# A minibinder for a MarR-type domain

Our target was a bacterial HTH MarR-type domain-containing protein.

Target sequence: MRKSRRTPAGDALTNLMLDLFRLNSLLLTAGDRLVAPLGLTSARWQILGAIVQVERPQPVAWLARDLGGNRQNVQRIVNDLHAEGLVAFEANPHHRRAQLVVLTDKGRRAFDAAMALQMPWVNSLSEGLAVKDLQTVHRIVAALRTKLESDVEAQT

Starting binder sequence: SDEFGYFRFLRELRDLFRDYLRYLIREIGKESPEDGRELRRMLRFPENGSLEAVPFPVDRLREIVFRH

Modelled complex:
């Protein structure tokens, strides 16, 4: 039976994208296990990271854009973090209706502990992988993003 | 060493998957509206851009894509 009309590179790209789907899920699941003792999940951890990374507190809408995440998904997780005392809301002097999200002391300690676990985890995960090969994969992912972003812009 | 590189990579994957899946829905939907609808059901907003590990039927997606 004849294969699809895709070129060999097109078939290889398809398999790569499917493997990246699997890898993403595995990374998030492994992160969930890594940080669970801290009362965190991969999703909560990513949100705390976005809050820590900015120089000034930001509202949820900004954090969702920065994360490339679904706004409703991010809002729900921020509300969970607030209920557990890991973040707080502060008044926004520039936008009365859009409260700012900040870490509490409890949230800061949880994030710092998660980062302390992450470094040996990533080092262990990378054992046996050549830096050159990892850099090649990163360049390919970046090239694919550029091509697909150009395609999206062409359709709008 | 950039301590936020891991988070940036996860964000990059979310963007890549969103755009790739939208591309597939459009292109496969031209040839098979039924497969386009199935792809759209797989790739609804709650799963798209989620920061959480969501089970994704990769084998079914593979089957649909290689059919076309």
């Amino acid at each position: 039976m004849r294969k699809s009309r895709r070129t060999p590179a097109g078939d290889a790209l398809t398999n790569l994208m499917l493997d990246l789907f699997r890898l993403n899920s595995l990374l998030l699941t492994a992160g969930d296990r890594l940080v669970a003792p801290l009362g965190l999940t991969s999703a909560r951890w990513q949100i705390l990271g976005a809050i820590v990374q900015v120089e000034r507190p930001q509202p949820v809408a900004w954090l969702a854009r920065d994360l490339g995440g679904n706004r409703q998904n991010v809002q729900r997780i921020v509300n969970d973090l607030h209920a557990e005392g890991l973040v707080a809301f502060e008044a926004n002097p520039h936008h009365r209706r859009a409260q700012l999200v900040v870490l509490t002391d409890k949230g800061r300690r949880a994030f710092d502990a998660a980062m302390a676990l992450q470094m040996p985890w990533v080092n262990s995960l990378s054992e046996g992988l050549a830096v050159k090969d990892l850099q090649t994969v990163h360049r390919i992912v970046a090239a694919l993003r550029t091509k697909l972003e150009s395609d999206v812009e062409a359709q709008t | 060493s950039d301590e936020f590189g891991y988070f940036r990579f996860l964000r990059e994957l979310r963007d890549l998957f969103r755009d790739y899946l939208r591309y597939l829905i459009r292109e496969i939907g031209k040839e098979s509206p039924e497969d386009g609808r199935e792809l759209r059901r797989m790739l609804r907003f709650p799963e798209n851009g989620s920061l959480e590990a969501v089970p994704f039927p990769v084998d079914r997606l593979r089957e649909i894509v290689f059919r076309h």

The structures and binding effects here are all model predictions, and experiments might tell a different story.

## Polar contacts and the binder's surface

We began with arginine 14 to glutamate and valine 65 to aspartate, which were predicted to leave the binder holding the target far less tightly. The binder's Arg14 had hydrogen-bonded to target Gln46 and the backbone of Leu67, while its Val65 lay against Thr14 and made a backbone hydrogen bond to Arg6. Glutamate cannot donate hydrogen bonds as arginine does, and aspartate suits nonpolar packing poorly. But this mutant could not be placed reliably, so those explanations stayed tentative, and we kept the starting design.

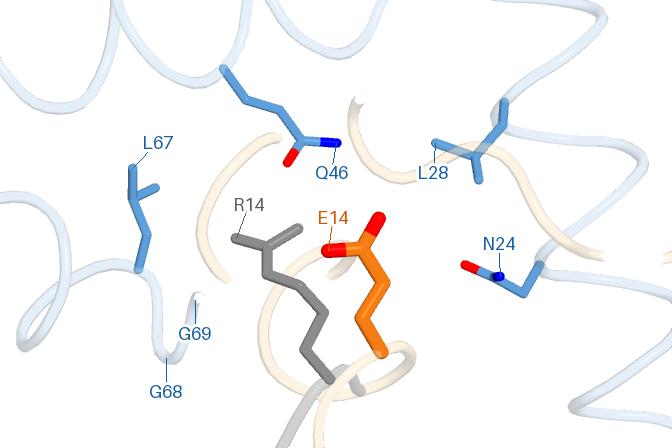
Arginine 14 to glutamate near target Gln46 and Leu67, with the old side chain gray, the new one orange and target residues blue. The close-ups each come from a single predicted structure, whose polar contacts are dashed; only those that persist from model to model count as bonds in the text.

With phenylalanine 45 to glutamine, predicted affinity was maintained. Neither side chain made lasting contact with the target from this spot on the second helix, which probably explained the indifference. We did not keep it.

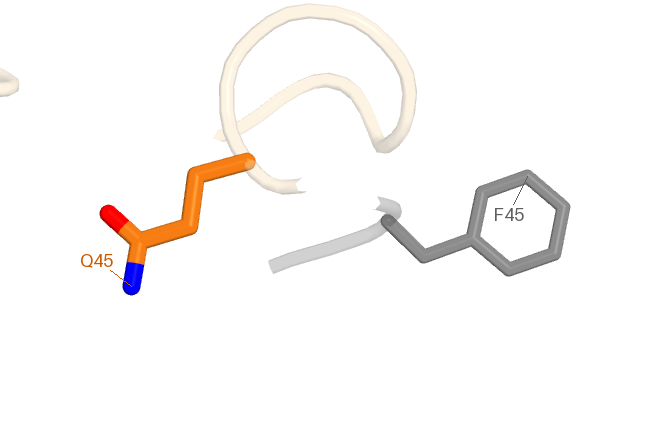
Phenylalanine 45 to glutamine, with the old binder overlaid on the new pose and no target residue near enough to draw.

For glutamate 52 to serine with alanine 53 to glutamine, computed affinity fell sharply. From the binder's loop, Glu52 had formed a salt bridge with target Arg76, hydrogen-bonded to Asn73 and touched Ile77. The short, neutral serine held none of these. Gln53 kept alanine's contact with target Leu28 and added Asp32. The lost charge pairing was a plausible cause, though the mutations came together, and both were dropped.

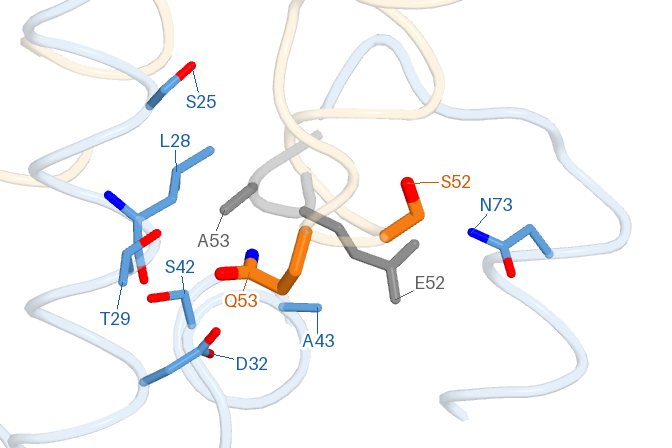
Glutamate 52 to serine and alanine 53 to glutamine, with target Leu28, Asp32 and Asn73.

Valine 54 to alanine and aspartate 59 to glutamate gave a binder predicted to be neither stronger nor weaker than the running best. Binder position 54 only grazed target Ser25 either way. On the third helix, Glu59 lost aspartate's salt bridge to target Arg22, while the binder's Glu31 gained one with Arg5, perhaps in compensation. Neither mutation was retained.

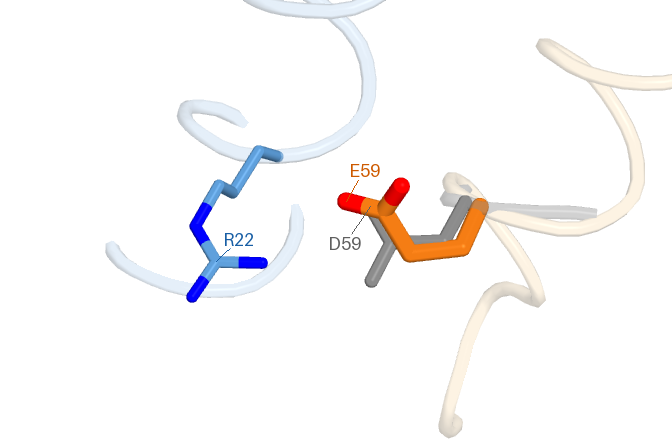
Aspartate 59 to glutamate beside target Arg22.

## Along the first helix

The binder carrying phenylalanine 17 to leucine and asparagine 48 to aspartate showed a gain in predicted affinity. Leu17 gave up phenylalanine's contact with target Met17 but still met Leu20, Phe21 and Asn24. Its neighbors Leu13 and Leu16 picked up target Leu20 and Val141, respectively, so leucine may have let the helix settle better. Position 48 just brushed target Asn70 before and after. We could not divide the credit, and the pair became the running best.

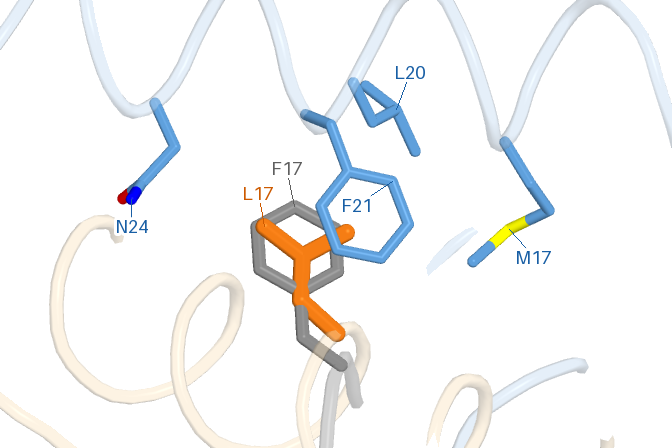
Phenylalanine 17 to leucine among target Met17, Leu20, Phe21 and Asn24.

Next came glutamate 12 to glutamine: by prediction, probably a neutral change. The binder lost a hydrogen bond to target His138 but still rested against Arg145. A negative charge seemed dispensable here, and the running best stood.

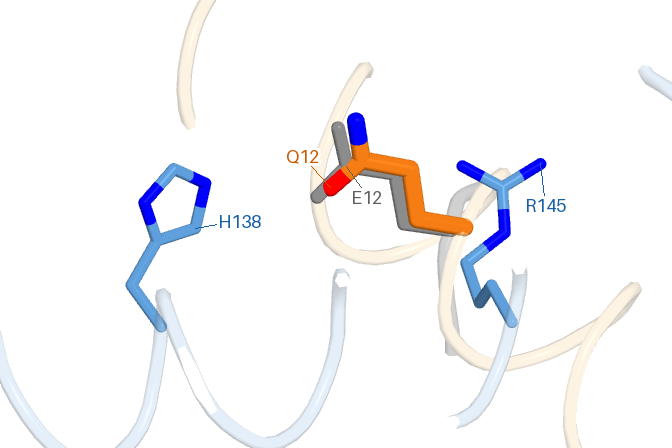
Glutamate 12 to glutamine near target His138 and Arg145.

Leucine 10 to tryptophan with alanine 53 to valine was expected to loosen binding greatly. Trp10 kept leucine's contacts with target Leu27 and Gln46 and added Leu28, which position 53 also touched before and after. Meanwhile the binder's Phe4 lost target Phe111, and its Arg11 lost Arg65 and Gly68. Enlarging both side chains around Leu28 may have crowded the interface, and we discarded the pair.

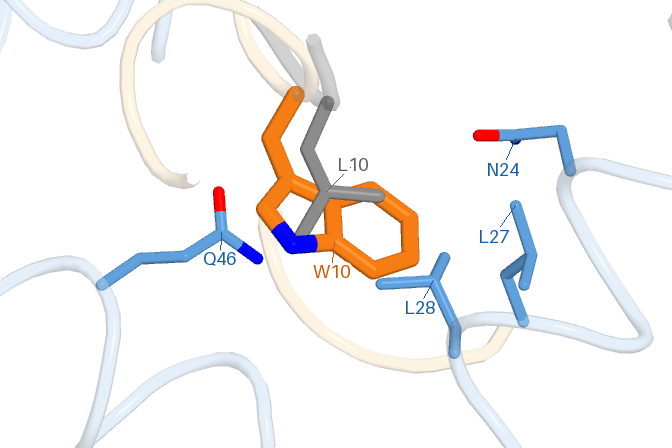
Leucine 10 to tryptophan among target Asn24, Leu27, Leu28 and Gln46.

With phenylalanine 9 to leucine, modelled affinity decreased. Both side chains lay on target Leu27, so the partner alone did not explain it. The smaller leucine may have covered that surface less well, and the binder also lost contacts from Glu12 to Arg145 and Leu16 to Val141, although its Tyr6 gained some. Phenylalanine stayed.

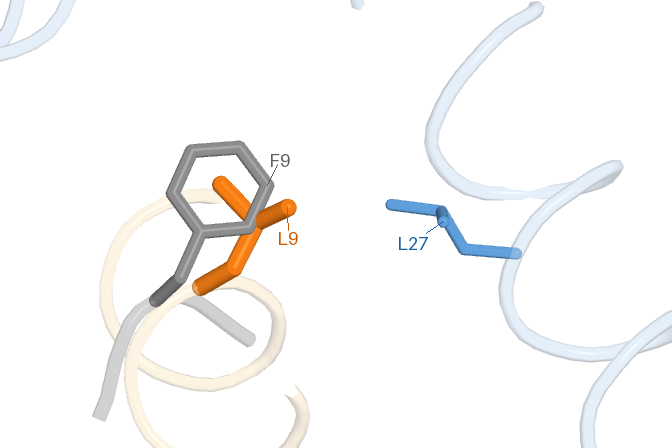
Phenylalanine 9 to leucine against target Leu27.

## Around target Gln46, Trp121 and Leu18

For leucine 51 to phenylalanine, predicted affinity stayed level with the running best. This binder loop residue sat against target Ala43, Ile47 and Leu67, with its backbone hydrogen-bonded to Gln46. The ring preserved all that and reached Gly69 and Val74, but the binder's Arg11 and Arg14 gave up hydrogen bonds to Arg65 and Gln46, respectively. Gains and losses may have cancelled, and leucine remained.

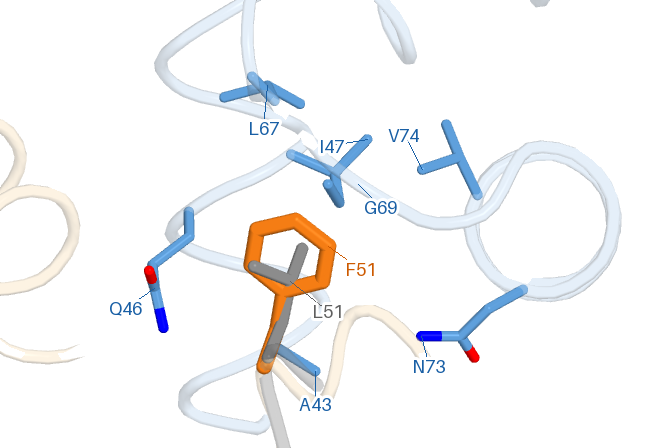
Leucine 51 to phenylalanine among target Ala43, Ile47, Leu67 and Val74.

Tyrosine 6 to phenylalanine yielded a binder computed to be about as strong as the running best. Either ring leaned on target Trp121, suggesting that the hydroxyl added little. We stayed with tyrosine.

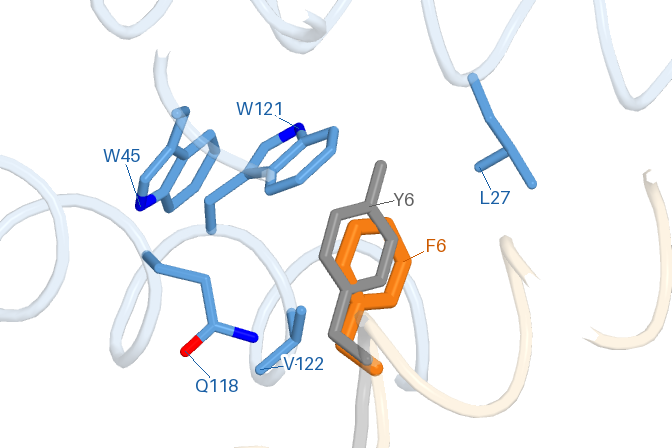
Tyrosine 6 to phenylalanine beside target Trp121.

Arginine 62 to proline brought a loss of predicted affinity. Proline still touched target Leu18 but could not supply arginine's hydrogen bond to Asn15. It also lacks the backbone NH that a helix relies on, and a disturbed third helix might explain why the binder's Val58 left Leu18 and Phe21. The mutation was set aside.

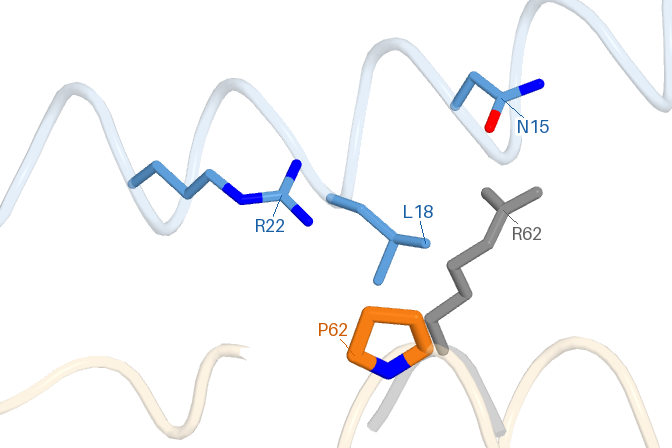
Arginine 62 to proline near target Asn15, Leu18 and Arg22.

Then came phenylalanine 7 to tyrosine with leucine 17 to methionine: probably a worse binder, according to the prediction. The binder's Phe7 had nestled among target Trp45, Gln46, Phe111 and Met115. Tyrosine kept only Gln46 of these, lying instead against Ala50, Gln53 and Leu67 and hydrogen-bonding to Asp66. Perhaps its hydroxyl suited the greasy pocket poorly. The binder's Met17 also lost target Leu20, so either mutation could have been responsible, and neither went forward.

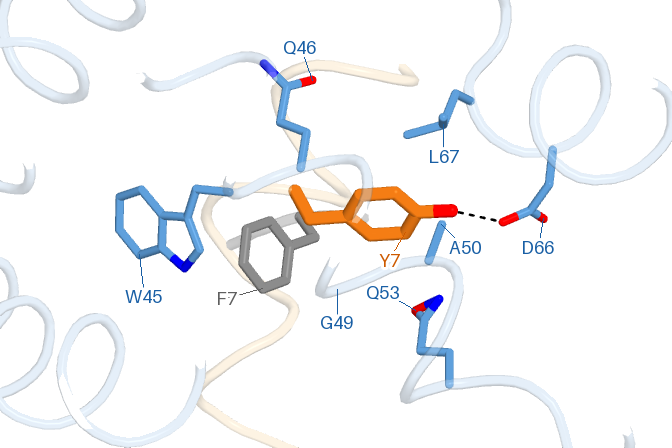
Phenylalanine 7 to tyrosine with target Trp45, Gln46, Gln53 and Asp66.

Arginine 11 to tryptophan and arginine 14 to leucine were predicted to leave the binder far more loosely bound. The arginines had hydrogen-bonded to the target backbone at Arg65, Asp66 and Leu67. Trp11 instead bonded to Gln46 and lay along Gly49, Ala50, Gln53 and Leu67, while Leu14 merely touched Gly68. Backbone carbonyls favor hydrogen-bond donors, and the new packing apparently could not replace them. We kept both arginines.

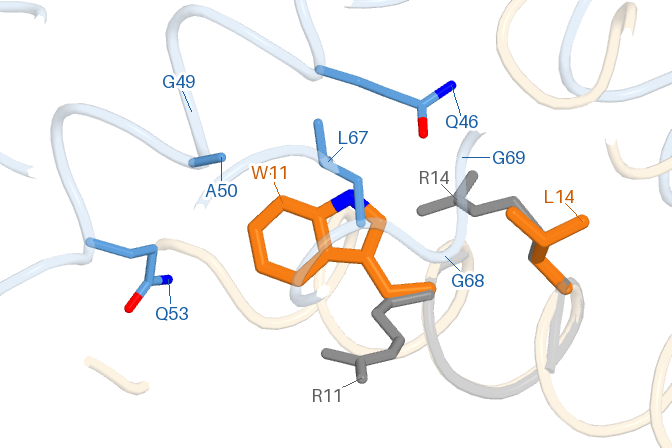
Arginine 11 to tryptophan and arginine 14 to leucine near target Gln46, Leu67 and Gly68.

## The second helix

With glycine 49 to asparagine, predicted affinity increased. The binder retained its backbone hydrogen bond to target Asn70, and the new side chain rested on Gly69. Nearby, the binder's Glu47 gained a hydrogen bond to Asn73 and a salt bridge with Arg76, so the benefit may have been partly indirect. This mutant became the running best.

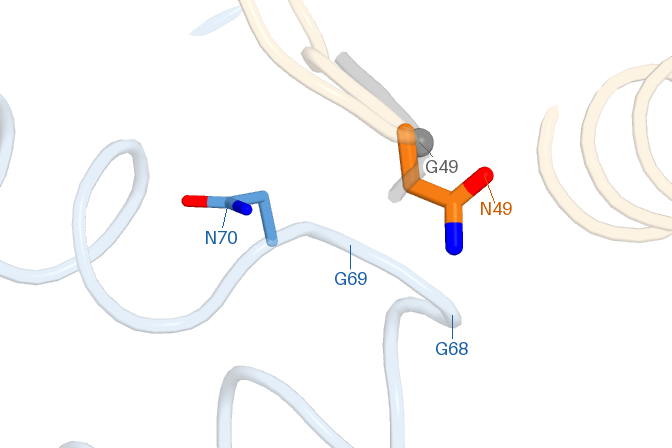
Glycine 49 to asparagine beside target Gly68, Gly69 and Asn70.

For arginine 37 to glutamate, computed affinity held level. Neither residue engaged the target consistently, which likely made the charge reversal harmless. It was not carried forward.

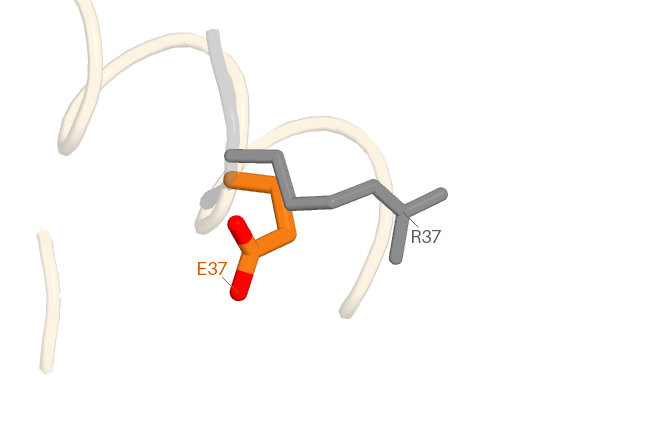
Arginine 37 to glutamate, with no target residue close enough to show.

Proline 46 to phenylalanine, built on the running best, was predicted to be the stronger binder. Proline had made no stable contact, whereas the ring reached target Phe21, and the binder's Ala53 picked up Thr29. Some contacts went, including that of binder Leu10 with Leu28. Aromatic packing, and possibly relief from a helical proline, seemed to outweigh them, and we kept the mutation.

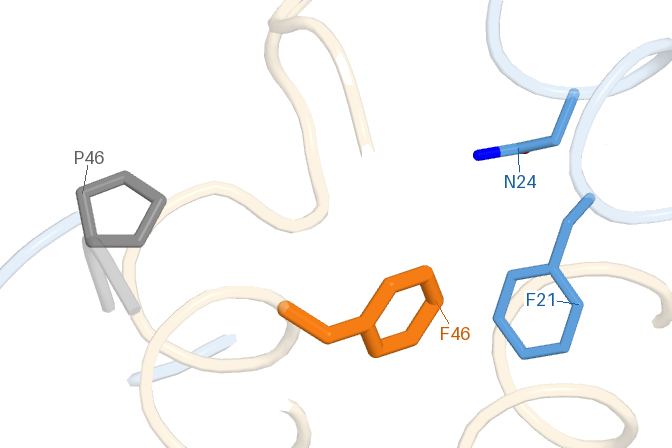
Proline 46 to phenylalanine near target Phe21 and Asn24, with the old binder overlaid on the new pose.

## What this target wants

The best design overall carried Leu17, Phe46, Asp48 and Asn49. It had a confidently modelled interface and was predicted to bind far better than the start.

Final binder sequence: SDEFGYFRFLRELRDLLRDYLRYLIREIGKESPEDGRELRRMLRFFEDNSLEAVPFPVDRLREIVFRH

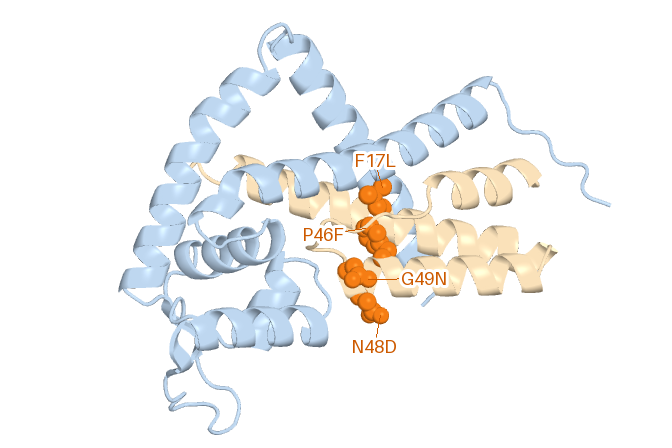
The final complex, with the target pale blue, the binder pale orange and side chains that differ from the start as orange spheres.

The predictions favored a nonpolar face on the binder's first helix: an aromatic ring at 6 for target Trp121, phenylalanine at 7 for the Trp45 and Phe111 pocket, phenylalanine at 9 for Leu27, and leucines at 10 and 17. Phenylalanine at 46 added cover for target Phe21, and either leucine or phenylalanine served at 51.

Among the binder's polar residues, they favored arginines at 11 and 14 for the target backbone from Arg65 to Leu67, glutamate at 52 for Arg76, asparagine at 49 beside Gly69, and arginine at 62 for Asn15. Positions 12, 37, 45, 54 and 59 tolerated the mutations tried.

The predictions argued against proline at binder position 62 and leucine at 9. They also discouraged removing Arg11, Arg14 or Glu52, enlarging 10 and 53, and placing a hydroxyl at 7 or a charge at 65, although that evidence came only from paired mutations.